The target was the zinc ABC transporter periplasmic-binding protein ZnuA of Natrarchaeobaculum sulfurireducens: MGPLQRTRRTVSAGLATLTSGRFGTSPYELHVVDRQTDDAIANYHGHWHGSLPSIPVGESVTLEPVVETADGTELSLGADERYRVEVAVVDESIADGESHGDHVTVTGASPGETAVAFRLLSEGDLEWETSEAIDIDVLPE

The starting binder was a nanobody, numbered sequentially along its chain: EVQLVESGGGLVQAGESLRLSCAASGSSSIPFSSGWYRQPPGKQREGVAAIFSDGFTIYAESVKGRFAISKANAKNTVYLQMNSLRPEDTAVYYCKVFHRKKYYWGQGTQVTVSS

Modelled complex:
């Protein structure tokens, strides 16, 4: 019953077998930056480290992903770029995700705990996703 | 503006050890993550090891059990201890850190392992 159970959930077994990286267990590494502070707060390299901020109901957090390939090359992200990142919320009754290419917004809908995964798209097609979701809490008003 | 200075490379015989150092300057904050990459002759750059702010480490499969990454936060320095070196470890080794929104790279240090 450790703290690790608050930050992990497998999204899809099929996607976990798409590619393997030479560095760790992931072909990509993803950092999550809190837009308000410009600091990294979590990263994914086959497993999640760090945590997302809690969100009061009716409020939002804006998260900026930074994605690099296994050789250390940073991808350019954006709505008009080849690559973009989308957020997927496990339980949309608890939190709502909006994706904008180079950032995502998560809004608290109802108090509770859910999780989010990040998806990397290349020209509209799924390229990769975090195979584990990271926990996020929505707090009462 | 973070600047990285690498040291500790050189020429060694197979089976010997080296310790690489990467000192960061230009920021009072500790990087969220620090790591080492290498580029063998004629090959693409590849990840070697990384250490995160919580102390968690990851390694390339080819170096597990032989290499150890560590950091000294008071010195803002990351280290790579390389033991049981093999000729295939020959490469330019690069230090890399993630600080705020940005990656920073060192200039590279040559490691050559003769048989």
């Amino acid at each position: 019953m450790g703290p690790l159970q608050r930050t992990r959930r497998t999204v899809s077994a099929g996607l976990a077998t798409l590619t393997s990286g030479r560095f760790g267990t992931s072909p990509y590494e993803l950092h999550v930056v809190d837009r308000q502070t410009d600091d990294a707060i979590a990263n994914y390299h086959g497993h999640w480290h760090g945590s997302l901020p809690s969100i009061p109901v009716g409020e939002s957090v804006t998260l900026e992903p930074v994605v690099e390939t296994a050789d250390g090359t940073e991808l350019s992200l954006g709505a008009d770029e080849r690559y973009r990142v989308e957020v997927a919320v496990v339980d949309e009754s608890i939190a709502d995700g909006e994706s904008h290419g180079d950032h995502v917004t998560v809004t608290g809908a109802s108090p509770g705990e859910t999780a989010v995964a990040f998806r990397l798209l290349s020209e509209g097609d799924l390229e990769w996703e975090t195979s584990e979701a990271i926990d996020i809490d929505v707090l009462p008003e | 503006e973070v600047q990285l200075v690498e040291s500790g490379g050189g020429l060694v015989q197979a089976g010997e050890s080296l310790r690489l150092s990467c000192a960061a300057s230009g920021s009072s904050s500790i990087p969220f993550s620090s790591g080492w990459y290498r580029q063998p002759p004629g090959k693409q750059r590849e990840g070697v090891a990384a250490i995160f702010s919580d102390g968690f480490t990851i390694y390339a499969e080819s170096v597990k059990g032989r290499f150890a990454i560590s950091k000294a936060n008071a010195k803002n320095t990351v280290y790579l201890q390389m033991n049981s070196l093999r000729p295939e470890d020959t490469a330019v080794y690069y230090c890399k850190v993630f600080h705020r929104k940005k990656y920073y790279w060192g200039q590279g240090t040559q490691v050559t392992v003769s048989s």

All structures and binding effects described here were computed, not measured.

Trial 1 made F56S/K101R. Binder F56 had rested against target H49, while binder K101 had touched target V33 and formed salt bridges with D38 and E64. In the prediction, the pair neither helped nor hurt binding appreciably, and it was not kept. Serine hydrogen-bonded to H49 and arginine preserved both bridges, so each probably filled its predecessor's role.

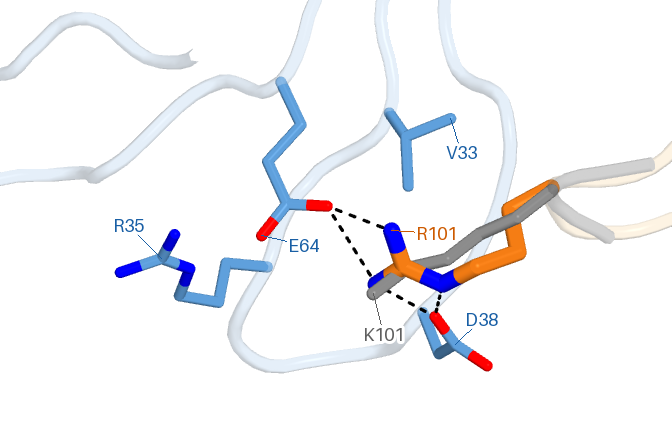
K101R near target V33, D38 and E64, with the old side chain gray, the new one orange and target residues blue. In every panel, a dashed line is a polar contact in that particular model; a bond that most other predictions lack is treated as absent in the text.

Trial 2 made F52P/I58D. Binder F52 had packed against target N43 and H45, and binder I58 against target F23 and H45. This variant was predicted to bind far more strongly and became the working design. Proline met target H49, while aspartate kept F23 and hydrogen-bonded to target H45, H47 and H49. A carboxylate plausibly suited this histidine cluster better than a hydrocarbon, although neither edit was tested alone.

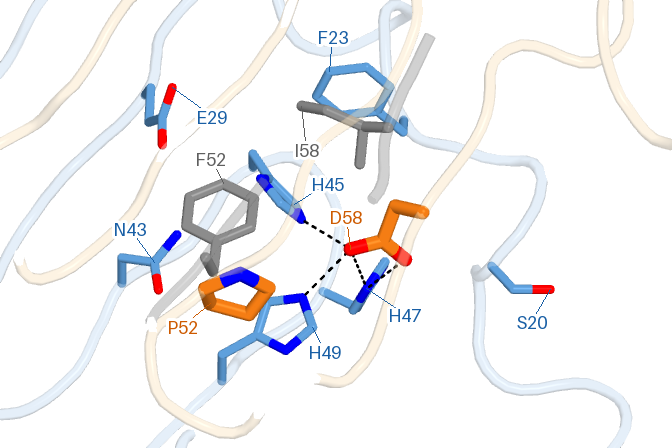
F52P/I58D near target F23, N43, H45, H47 and H49.

Trial 3 made S33G/F98Y. Binder S33 had hydrogen-bonded to target H31, and binder F98 had contacted target H31, V33, A40 and V66. The prediction was a much worse binder, which was discarded. It could not be placed reliably on the target, so no contacts explained the loss.

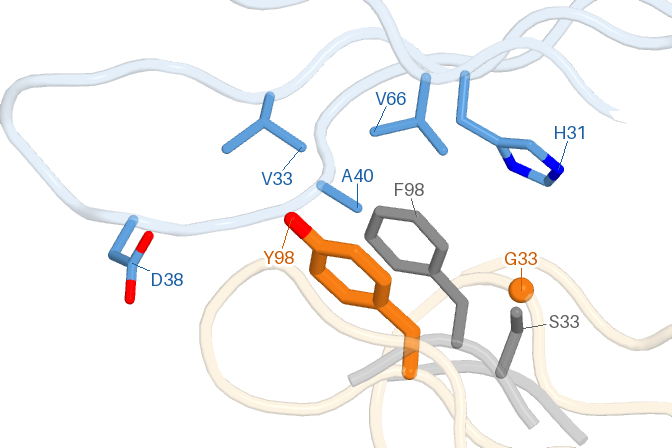
S33G/F98Y near target H31, V33, A40 and V66.

Trial 4 made K101R/Y103F. Binder K101 had bridged to target D38 and E64, while binder Y103 had hydrogen bonds to target H31 and the backbones of E29, V66 and E74. With these edits, predicted binding weakened sharply, and the working design stood. Arginine kept the bridges, and phenylalanine kept the packing but lost the hydrogen bonds. Since K101R had been tolerated earlier, a ring stripped of its polar contacts was the likelier cause.

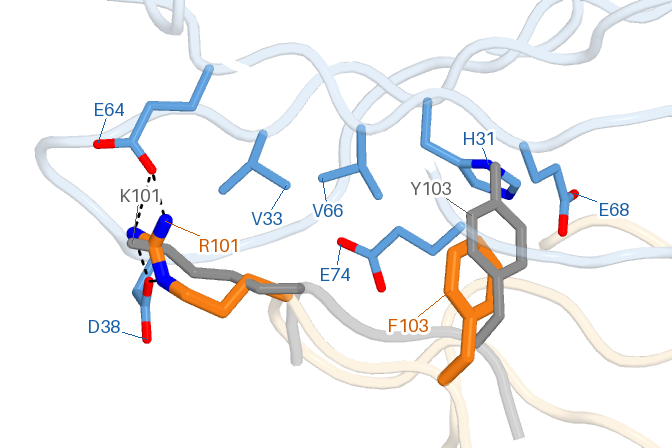
K101R/Y103F near target H31, D38, E64, V66 and E68.

Trial 5 made P52D/F98Y. Binder P52 had touched target H49, and binder F98 the patch around target V33 and V66. The pair seemed highly unfavorable to modelled binding and was dropped. No dependable complex emerged. Both losses involving F98Y hinted that a hydroxyl fitted this largely nonpolar patch poorly, though the accompanying edits could have been responsible.

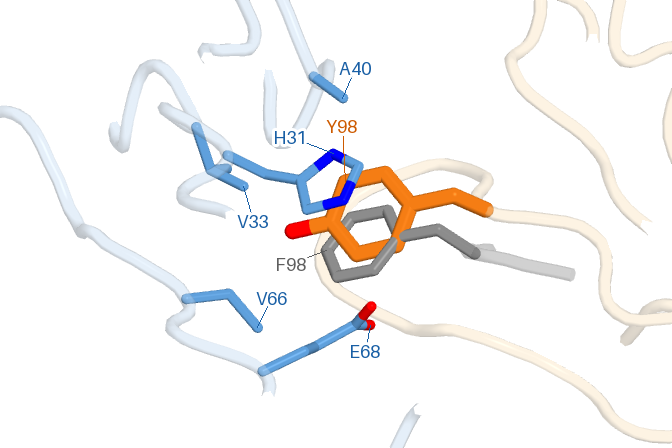
F98Y near target H31, V33, A40 and V66.

Trial 6 made F32W/F98N. Binder F32 had lain along target H31 and A40 through N43, sharing H31 and A40 with binder F98. The predicted advantage went to the working design by a wide margin. The variant's placement was uncertain, but tryptophan may have been too bulky, or asparagine too polar.

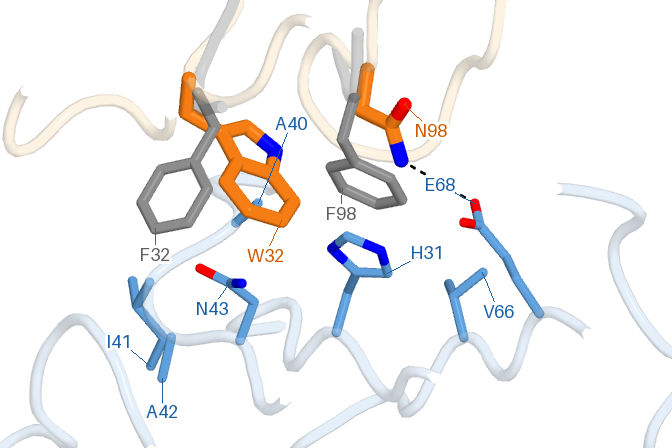
F32W/F98N near target H31, A40, I41, A42, N43 and V66.

Trial 7 made S33M/F98V. Binder S33 had bonded to target H31, and binder F98 had covered target H31, V33, A40 and V66. The edits helped predicted binding and entered the working design. Methionine reached target N43, H45 and H49, whereas valine touched only H31. The new packing may have outweighed the lost ring, or the smaller valine may have let the binder settle differently.

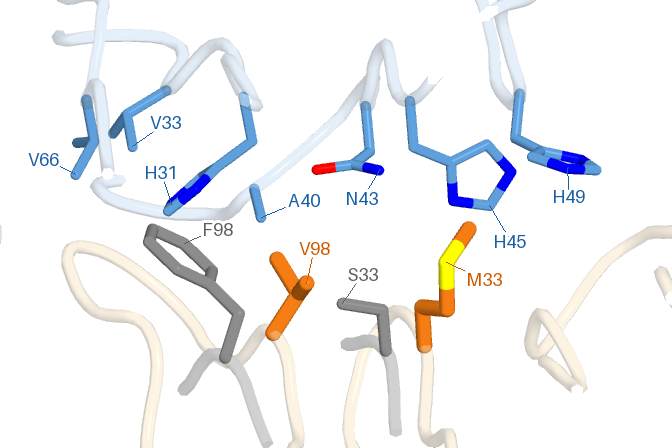
S33M/F98V near target H31, N43, H45 and H49.

Trial 8 made M33H/K101Y. Binder M33 had contacted target N43, H45 and H49, and binder K101 had paired with target D38 and E64. This variant was expected to bind far more weakly and was set aside. Its binding geometry was unresolved, though removing a positive charge beside two acids was a plausible cost.

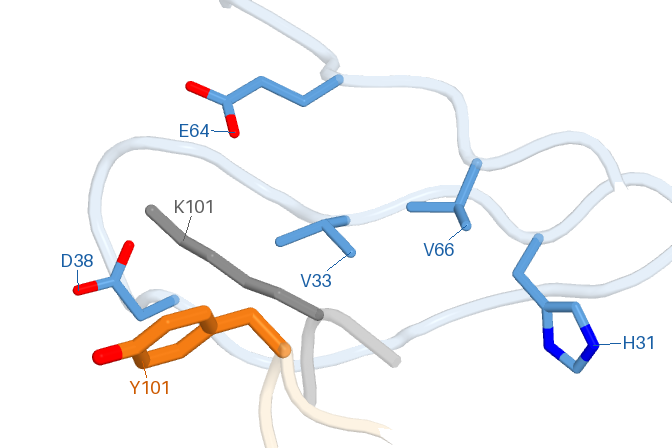
K101Y near target V33, D38 and E64.

Trial 9 made K101Y/Y103L. Binder K101 had held the same two salt bridges, and binder Y103 had hydrogen-bonded to target L30, H31 and N43. The computed result was a much worse binder, and neither edit was kept. Tyrosine touched only target V33, while leucine lay against target V66, E68 and E74. The missing bridges probably mattered, and leucine offered the nearby glutamates no polar partner.

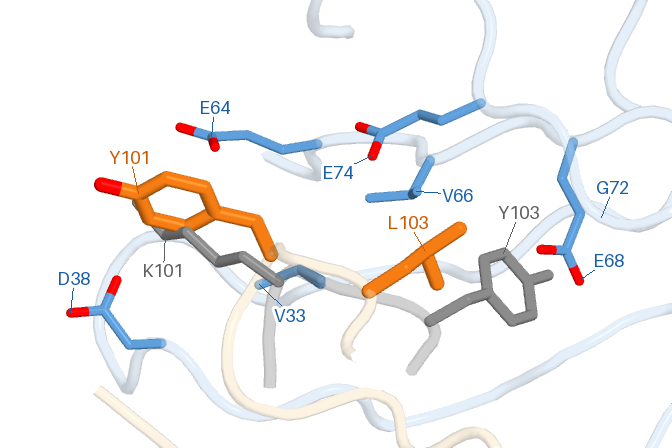
K101Y/Y103L near target V33, D38, E64, V66, E68 and E74.

Trial 10 made R100G/Y103P. Binder R100 had formed a salt bridge with target D39, and binder Y103 had packed against target E29, H31, V66 and E68. With these edits, predicted binding held roughly steady, leaving the working design unchanged. Glycine made a backbone-to-backbone hydrogen bond with target A40, proline touched H31 and E68, and binder R45 gained target D71. These contacts may have compensated for losing two large side chains.

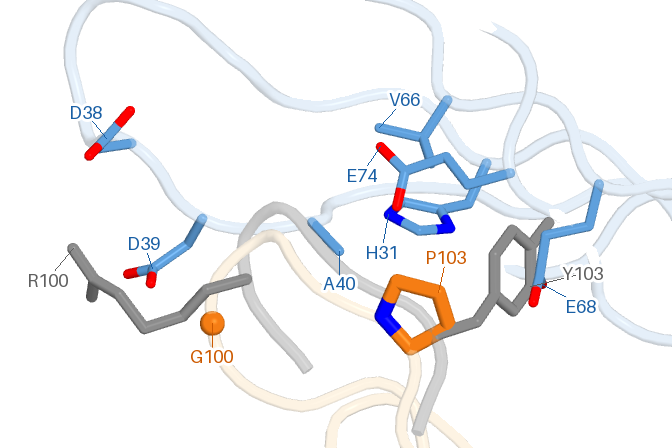
R100G/Y103P near target H31, D39, A40 and E68.

Trial 11 made F32Y/Y103R. Binder F32 had covered target A40 through N43 and G50, and binder Y103 had bonded to target L30, H31 and N43. The pair appeared strongly unfavorable to computed binding and was rejected. Tyrosine added hydrogen bonds to A42 and N43, and arginine bridged to target E68 and E74, but binder M33 lost its packing. The new polar contacts perhaps came at the expense of overall fit.

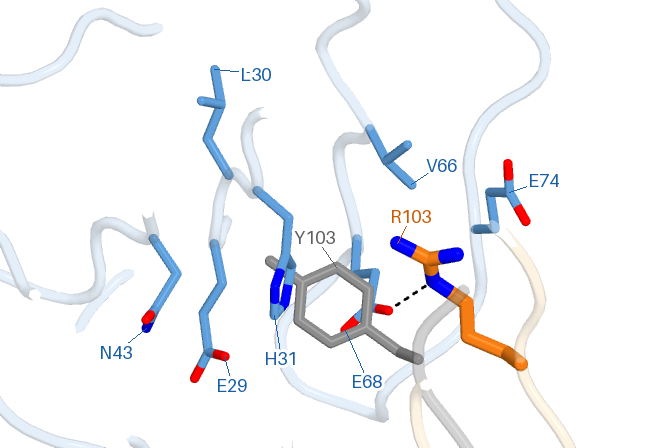
Y103R near target H31, V66, E68 and E74.

Trial 12 made F32L/D58S. Binder F32 had lined the target strand from A40 to N43, and binder D58 had bonded to the three clustered histidines. The prediction heavily favored the working design, which stayed. No trustworthy arrangement was found for the variant; losing either the flat ring or the carboxylate could have been costly.

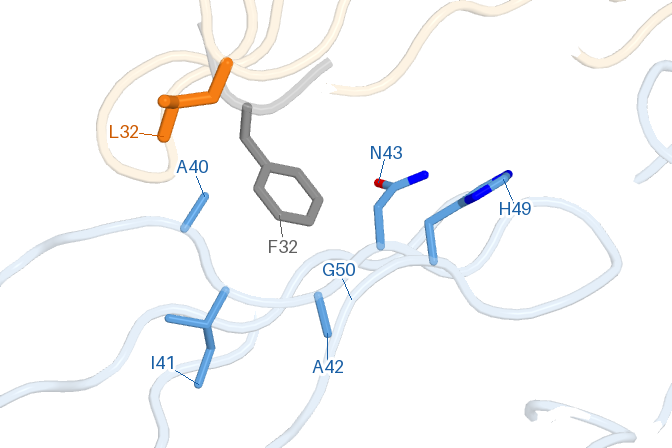
F32L, with the variant laid onto the earlier design's pose, near target A40, I41, A42 and N43.

Trial 13 made D58H/Y103W. Binder D58 had hydrogen-bonded to target H45, H47 and H49, and binder Y103 to target L30, H31 and N43. The edits greatly hurt predicted binding and were not retained. Histidine packed more broadly but hydrogen-bonded only to H49, while tryptophan bonded to target E68. Added bulk apparently could not replace the aspartate's network, though tryptophan may have shared the blame.

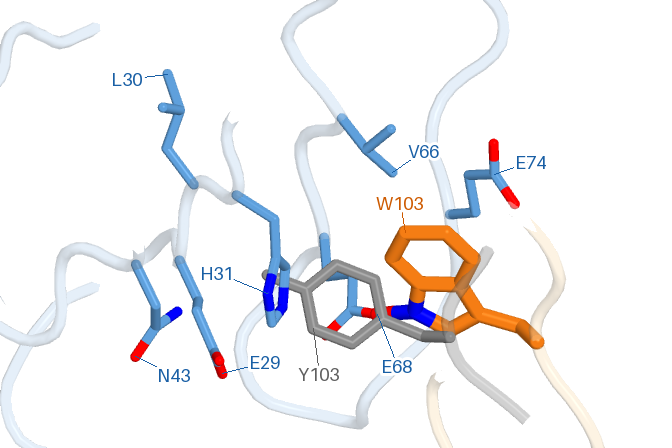
Y103W near target H31, V66 and E68.

Trial 14 made P52A/Y59S. Binder P52 had leaned on target H49, while binder Y59 had only grazed target F23. This variant was predicted to bind much more weakly and went no further. It had no reliable docked structure, and those modest earlier contacts did not explain so large a loss.

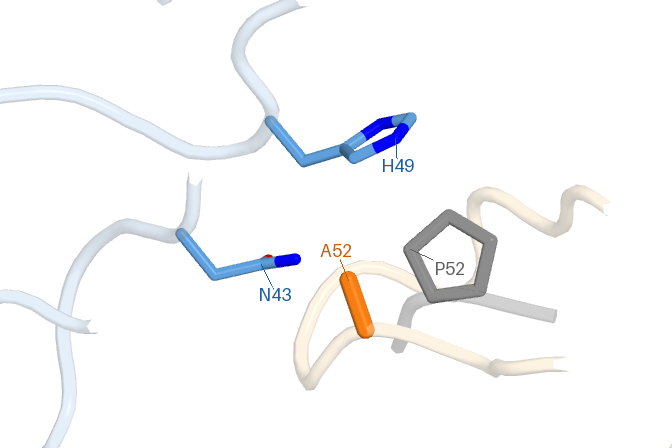
P52A near target N43 and H49.

Trial 15 made P52F/Y103P. Binder P52 had contacted target H49, and binder Y103 had sat among target E29, H31, V66 and E68. The prediction was a better binder, which became the working design. The restored phenylalanine spanned target N43, H45 and H49, and proline touched E68. Binder R45 and D54 gained hydrogen bonds to target D71 and H49, respectively. Since Y103P had only tied when paired with R100G, the ring plausibly contributed, but its effect was not isolated.

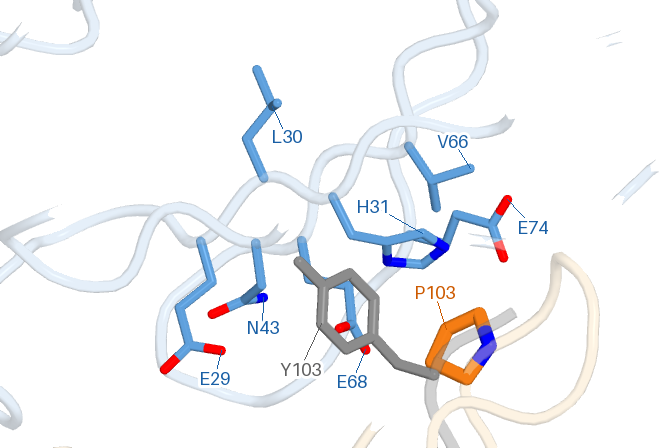
Y103P near target E29, H31, V66 and E68.

Trial 16 made F52H/D58L. Binder F52 had covered target N43, H45 and H49, and binder D58 had bonded to target H45 and H47. With these edits, modelled binding weakened greatly, and both were discarded. Histidine lost the H45 contact, while leucine packed against target G21, F23 and H45 without hydrogen bonds. This again suggested that the histidine cluster preferred a carboxylate.

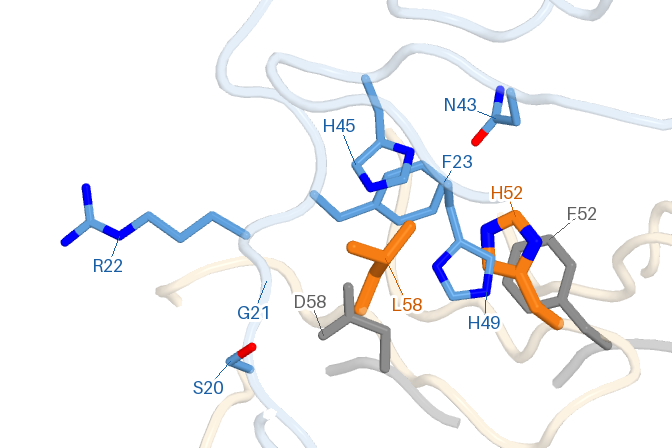
F52H/D58L near target G21, F23, N43, H45 and H49.

Trial 17 made Y59M/K101R. Binder Y59 had brushed target F23, and binder K101 had contacted target H31, V33 and D38. The pair seemed largely inconsequential for predicted binding and was not adopted. Methionine remained peripheral, and arginine added a salt bridge to target E64. Either positive side chain probably served this acidic patch.

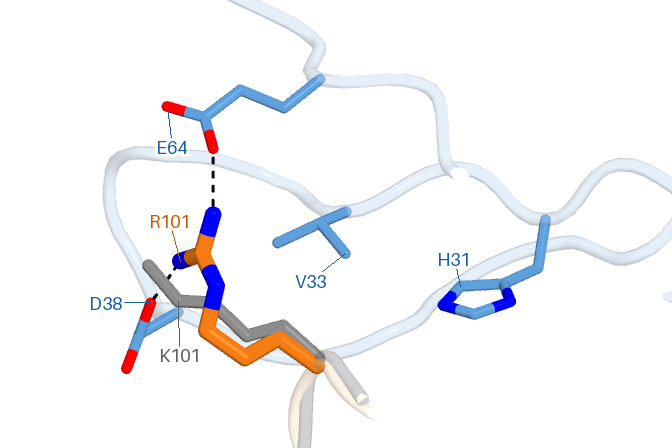
K101R near target H31, V33, D38 and E64.

The best design came from trial 15 and carried S33M/I58D/F98V/Y103P relative to the start. Its interface was modelled with confidence, and it was predicted to bind far better than the starting nanobody.

Its sequence was: EVQLVESGGGLVQAGESLRLSCAASGSSSIPFMSGWYRQPPGKQREGVAAIFSDGFTDYAESVKGRFAISKANAKNTVYLQMNSLRPEDTAVYYCKVVHRKKPYWGQGTQVTVSS

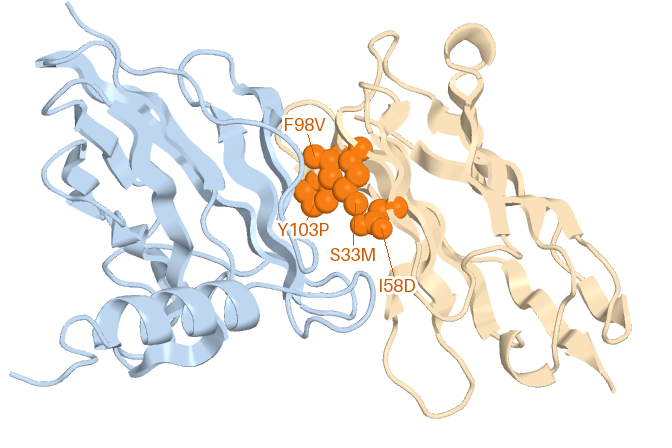
The final complex, with the target pale blue, the binder pale orange and side chains that differ from the start as orange spheres.

Overall, the predictions favored an aspartate at binder position 58 facing target H45 and H47, with binder F52 and M33 packing nearby around target N43. They also favored phenylalanine at binder position 32 along target A40 through N43, valine at 98 against target H31, and lysine or arginine at 101 beside target D38 and E64. Proline or tyrosine served at binder position 103, with proline in the best combination. Binder Y37, R45, K96 and W105 contacted the target's E29, E68 and D71 region but were never varied.

The predictions disfavored variants that replaced binder D58 or F32, or that placed histidine at 33 or 52, glycine at 33, alanine or aspartate at 52, tyrosine or asparagine at 98, tyrosine at 101, or other bulky residues at 103. Because the edits came in pairs, these preferences remained inferences about individual positions.